Mutating a minibinder against a Bradyrhizobium multi-ubiquitin domain-containing protein

The target was a multi-ubiquitin domain-containing protein from Bradyrhizobium.

Target sequence: MTSQAIEDTEKKPDDHGKDFVEVSIDGKPKSIHRGSYTLPDLKQALGVDASLDLDVIEKDGAFHTIGDNERTTVKEGEKFISHVKKGGSS

Starting binder: SPPTPQELREIAEGYDILEFLVESNVSRKNILDYVDLIPIMRKYRDQFVVRVDELLRAHAARAAAQ

The predicted pose of the binder on its target:
């Protein structure tokens, strides 16, 4: 009987559905909880200043600026970029 | 006048972001539109445009060699 299997269950958090995923923010990797975010919560989780705009990079390379009232579903491999607000809302 | 030390750090970080965009399959047009939204990149636009084209050329050469 090996006691190693019992001890190993305490060393590693469970992997039920990848509670935390790796994303990119301004080209740097970051681990944040998967799921739905408001824009303010997403900026806070990514470490992005509240005054900046946040874009998600679509699979085809297009930028989508996340709207103030838009929820974002974060999943593994999402790519985010921040930039100053230009031209305001026009 | 030359960039300040703070500006040099922002330029270096900007180059890293451009490399990330090229590796993320963002088109040249969309990368340059992004450059125009970032103050440090807009201020030093000519050198960022040169850097974008270097990165795109290197990326294409790497893909062709694979």
């Amino acid at each position: 009987m090996t006691s190693q299997a019992i001890e190993d269950t305490e060393k590693k958090p469970d992997d039920h559905g990848k509670d935390f995923v790796e994303v990119s923010i301004d080209g740097k990797p970051k681990s944040i909880h998967r799921g739905s975010y408001t824009l303010p919560d997403l900026k806070q989780a990514l470490g992005v200043d509240a005054s900046l705009d946040l874009d998600v990079i679509e699979k085809d390379g297009a930028f989508h600026t996340i709207g103030d009232n838009e929820r974002t579903t974060v999943k593994e491999g999402e790519k985010f970029i921040s930039h100053v607000k230009k031209g305001g809302s026009s | 006048s030359p960039p300040t030390p703070q500006e040099l750090r922002e330029i270096a970080e900007g180059y890293d972001i451009l490399e990330f965009l090229v590796e993320s399959n963002v088109s040249r047009k969309n990368i340059l539109d992004y450059v125009d939204l970032i103050p440090i990149m807009r201020k030093y636009r000519d050198q960022f445009v040169v850097r974008v084209d270097e990165l795109l050329r290197a990326h294409a050469a790497r893909a062709a060699a694979q």

All structures and changes in binding here were computed, not measured.

The first mutant had asparagine in place of the binder's Leu21, a first-helix residue resting on the target's Phe63. This left a far weaker predicted binder than the reference (the best design so far, here the starting one). No reliable pose emerged, probably because a small polar amide covers an aromatic ring poorly.

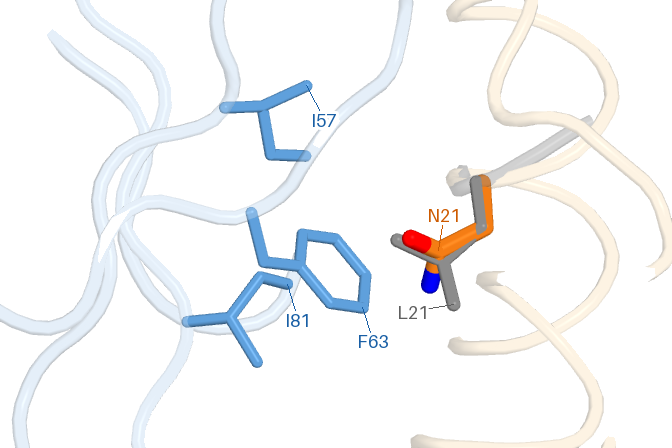
Asparagine in place of Leu21 near the target's Ile57, Phe63 and Ile81, with the old side chain gray, the new one orange and target residues blue. Each close-up shows one of several predicted models, with close polar atoms joined by dashes; the description keeps to bonds found in a majority of the models.

Next came phenylalanine in place of Leu37, which lay in the second helix against the target's His83 and Lys86. Under this mutation, predicted binding was much worse. The ring kept His83 but lost Lys86, and may have been too bulky for the site.

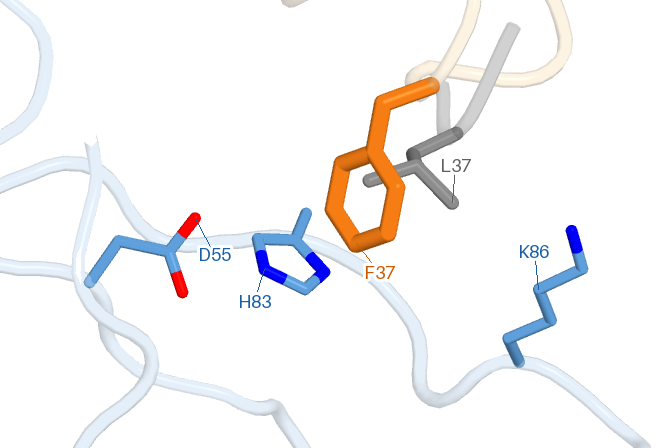
Phenylalanine in place of Leu37, with the target's Asp55, His83 and Lys86.

Phenylalanine in place of Leu37 was then combined with phenylalanine in place of Ile38, a loop residue on the target's His83, and aspartate in place of Pro39, a third-helix residue on its Val84. Grafting these onto the reference loosened its modelled grip. Both rings touched His83 and Phe37 reached Lys86, so losing that lysine was unlikely to be phenylalanine's only problem. Asp39 made no lasting contact, although the binder's Leu21 picked up the target's Ile81, and its Val26 the target's Ile57.

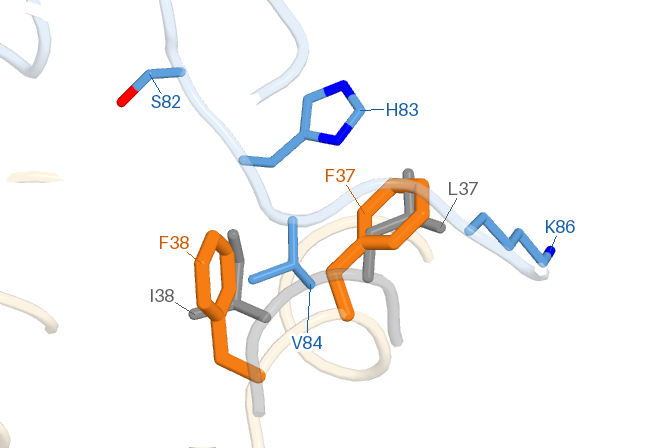
Phenylalanines in place of Leu37 and Ile38, with the target's His83, Val84 and Lys86.

Another mutant carried phenylalanine in place of Leu21, serine in place of Asn25 and alanine in place of Val26. Leu21 and the loop residue Val26 had shared the target's Phe63, Val26 also met Gly61, and Asn25 only grazed Asp60 and Gly61. The predicted result was a steep decline, with no dependable pose. Reshaping both hydrophobic side chains may have spoiled the fit around Phe63, but no single mutation could be blamed.

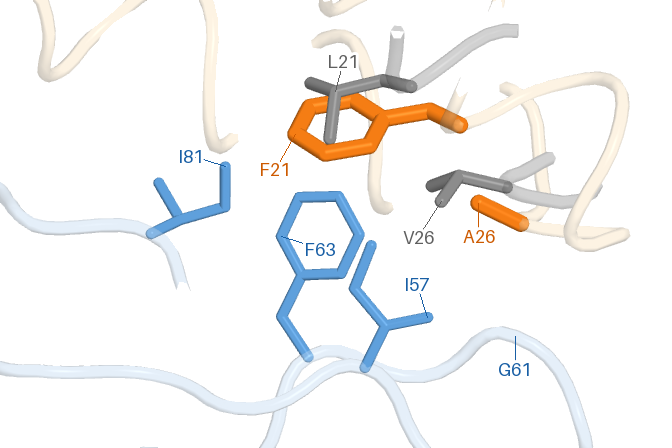
Phenylalanine in place of Leu21 and alanine in place of Val26, with the target's Ile57, Gly61, Phe63 and Ile81.

Phe20, in the first helix, lay across the target's Ser24, Gly27, Ile57 and Lys79. With asparagine in place of Phe20, computed binding came out far weaker than for the reference. The binder found no convincing placement, presumably because asparagine could not replace the ring's broad nonpolar face.

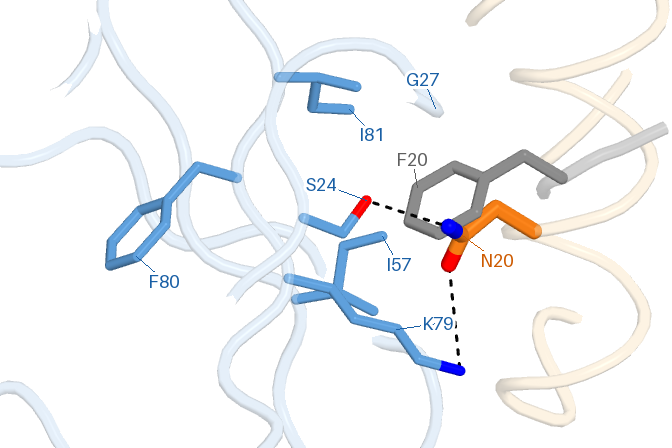
Asparagine in place of Phe20, with the target's Ser24, Gly27, Ile57 and Lys79.

Glutamine in place of Leu21, asparagine in place of Leu37 and phenylalanine in place of Pro39 altered the contacts with the target's Phe63, its His83 and Lys86, and its Val84, respectively. They left a much weaker predicted binder with no trustworthy pose. Making both leucines polar was a likely cause, though the mutations were not separated.

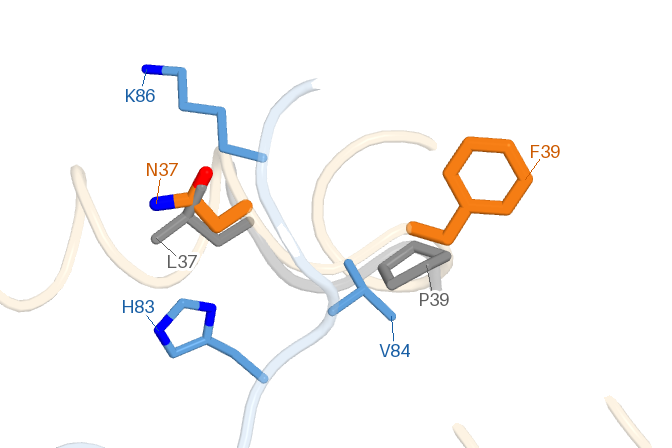
Asparagine in place of Leu37 and phenylalanine in place of Pro39, with the target's His83, Val84 and Lys86.

The next mutant put aspartate in place of Asn30, a second-helix residue on the target's Phe63, and valine in place of Pro39, which touched Val84. Under this pair, predicted binding was essentially unaffected, and the reference stayed. The similarly shaped Asp30 still met Phe63. Val39 lost Val84, while the binder's Ser24 and Val26 gained the target's Ile57, perhaps in compensation.

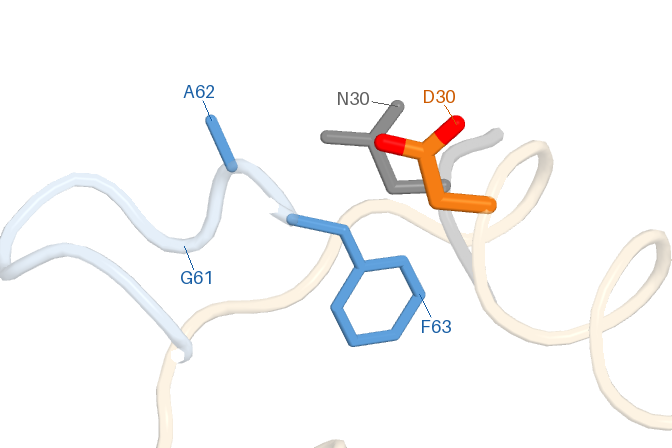
Aspartate in place of Asn30, with the target's Gly61, Ala62 and Phe63.

Aspartate in place of Asn30 was also tried with asparagine in place of Asp16 and valine in place of Leu18, two first-helix positions without steady target contact. Grafting these onto the reference improved its modelled grip, and all three were carried forward. Asp30 stayed on the target's Phe63, Asn16 and Val18 stayed off the interface, and the binder's Tyr34 gained a hydrogen bond to the backbone of the target's Ser82. A subtle repositioning may have helped, but no one mutation could take the credit.

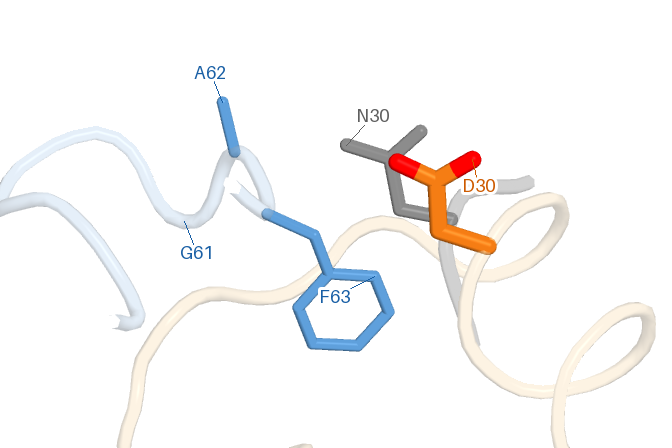
Aspartate in place of Asn30 beside the target's Gly61, Ala62 and Phe63.

Then came serine in place of Thr4, in a loop, and proline in place of Val50, in the fourth helix. Neither old residue held on to the target. The outcome was a predicted improvement, and this mutant became the reference. The new residues made no lasting contact either, so the interface did not explain the gain.

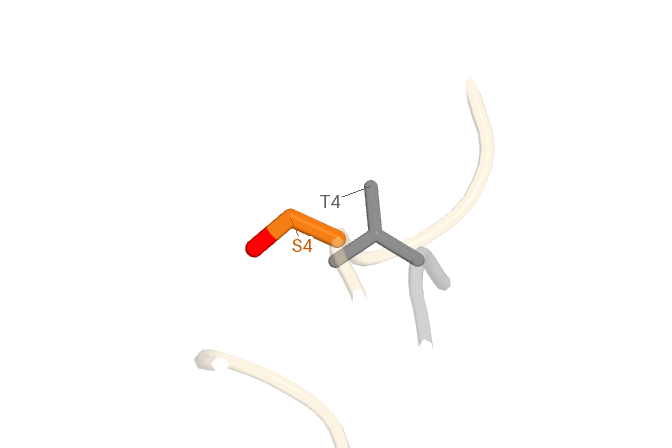
Serine in place of Thr4, with no target residue close enough to be drawn.

Ile38 still leaned on the target's His83. With leucine in place of Ile38, computed binding came out weaker than for the reference. Leucine lost that contact despite having the same size, which suggested that hydrophobicity alone was not enough there.

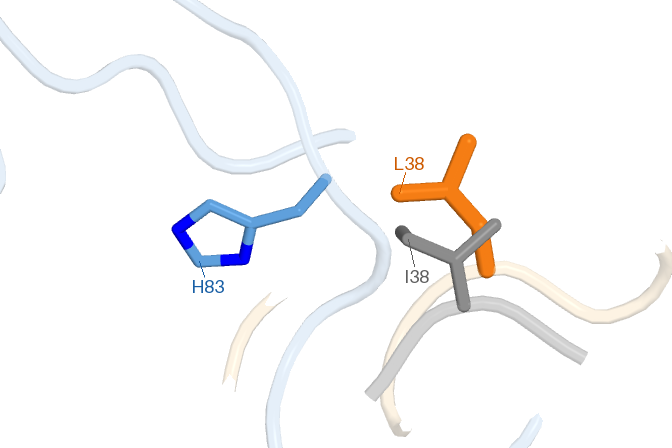
Leucine in place of Ile38, with the target's His83.

By now Leu21 touched the target's Ile81 as well as Phe63. Histidine in place of Leu21 left a far weaker predicted binder, without a reliable pose. Like the amides tried there, a polar ring probably suited these oily neighbours badly.

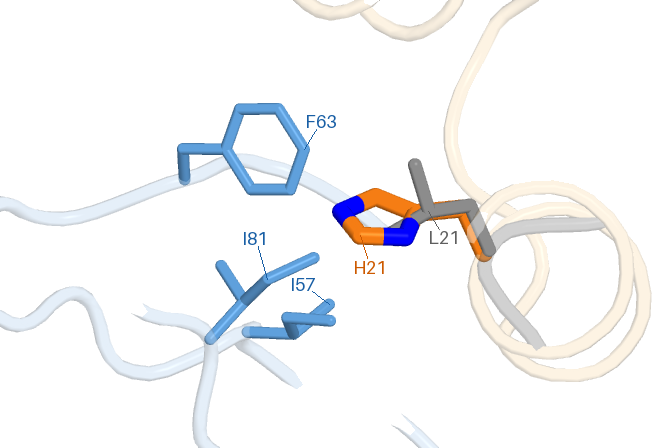
Histidine in place of Leu21, laid onto the earlier design's pose, with the target's Ile57, Phe63 and Ile81.

Asparagine in place of Phe20 was tried on the updated reference, where the ring still covered the target's Ser24, Gly27, Ile57 and Lys79. Under this mutation, predicted binding was much worse, and again no credible pose formed. The gains elsewhere apparently could not make up for the ring.

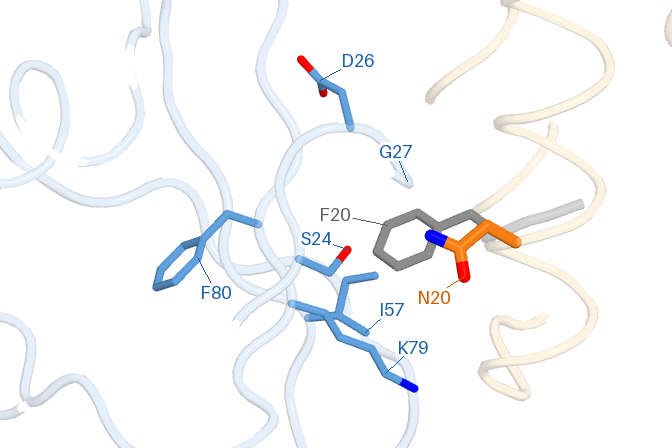
Asparagine in place of Phe20, with the target's Ser24, Asp26, Gly27, Ile57 and Lys79.

The following mutant had glutamate in place of Ile38, the loop residue against the target's His83. Grafting it onto the reference tightened the modelled grip, and it was kept. Glu38 preserved the His83 contact and added a hydrogen bond to the backbone of the target's Val84. Its length likely let it lie along the histidine while presenting a polar tip to the main chain.

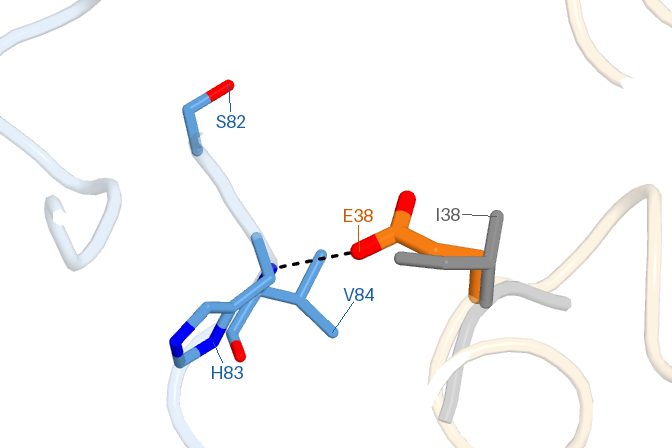
Glutamate in place of Ile38, with the target's Ser82, His83 and Val84.

Leucine in place of Phe20 was paired with isoleucine in place of Glu23, also in the first helix. The ring's patch now included the target's Ile81, while Glu23 only brushed Lys79. The predicted outcome was a large decline. Leu20 retained only Lys79, and Ile23 had no steady partner. Leucine was probably too small to span the patch, though the second mutation may have contributed.

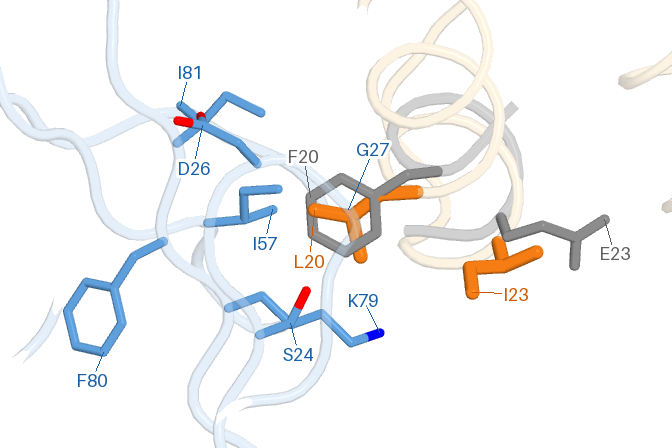
Leucine in place of Phe20 and isoleucine in place of Glu23, with the target's Ser24, Gly27, Ile57, Lys79 and Ile81.

The binder's Val26 sat against the target's Ile57, Gly61 and Phe63. With leucine in place of Val26, computed binding came out far weaker than for the reference. Leucine kept those partners and added Ala62, and the binder's Tyr34 gained Phe63. The contacts did not explain the drop, though a longer side chain may have strained a snug fit.

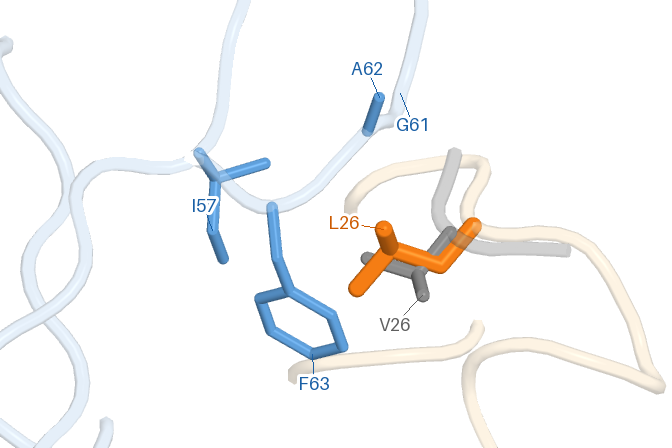
Leucine in place of Val26, with the target's Ile57, Gly61, Ala62 and Phe63.

Another mutant combined proline in place of Glu23, which skimmed the target's Lys79, with asparagine in place of Glu38, which held His83 and the Val84 backbone. This left a weaker predicted binder. Neither new residue kept a steady contact, the binder's Phe20 lost the target's Ile81, and the binder's Ser24 lost Ile57. Asparagine may have been too short, and proline may have distorted the first helix.

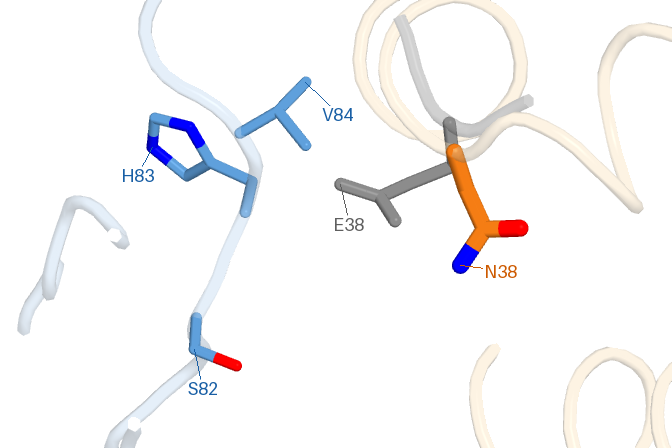
Asparagine in place of Glu38, with the target's Ser82, His83 and Val84.

Leucine in place of Phe20, alanine in place of Leu21 and aspartate in place of Glu23 shrank the first helix where it covered the target's Ser24, Gly27, Ile57, Phe63, Lys79 and Ile81. Under these mutations, predicted binding was much worse. Leu20 reached only Ile57 and Lys79, Ala21 scarcely met Ile57 and Phe63, and Asp23 held nothing. The smaller side chains probably left the hydrophobic surface poorly covered.

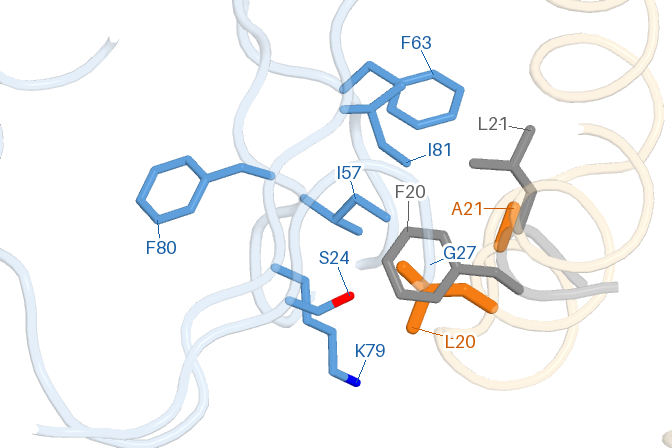
Leucine in place of Phe20 and alanine in place of Leu21, with the target's Ile57, Phe63, Lys79 and Ile81.

The best design was therefore the mutant that introduced Glu38, which also carried Ser4, Asn16, Val18, Asp30 and Pro50. It had a confidently modelled interface and was predicted to bind far better than the starting design.

Final binder: SPPSPQELREIAEGYNIVEFLVESNVSRKDILDYVDLEPIMRKYRDQFVPRVDELLRAHAARAAAQ

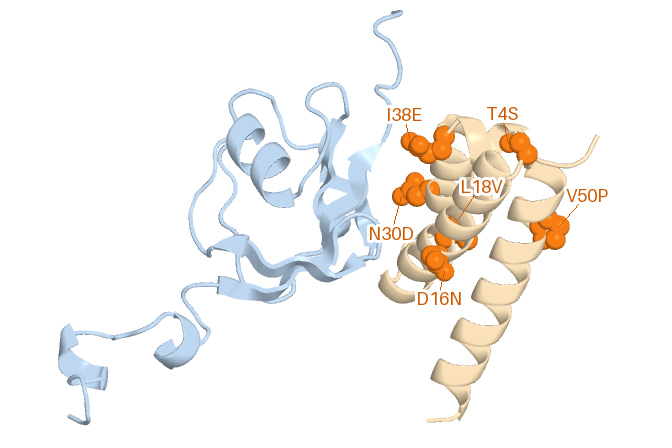
The whole final complex, with the target pale blue, the binder pale orange and side chains that differ from the start as orange spheres.

Overall, the predictions favored close-fitting hydrophobic cover for the target's strand residues Ile57, Phe63 and Ile81. On the binder, that meant a broad aromatic ring at position 20, leucine at 21 and a compact valine at 26, with aspartate or asparagine at 30 beside Phe63. Along the target's Ser82 to Lys86, they favored the binder's Tyr34 and Glu38 hydrogen bonding to backbone, with Leu37 against His83, Val84 and Lys86. Pro39 also touched Val84 but seemed less critical. In the final model, the binder's Glu13 formed a salt bridge with the target's Lys28 and its Ile17 touched the target's Asp26, though neither was mutated.

The predictions argued against polar residues at binder positions 20 and 21, probably against smaller ones there too, and against extra bulk at 26 or 37. At 38 they preferred a long polar side chain that could reach the target's backbone over either isoleucine or leucine.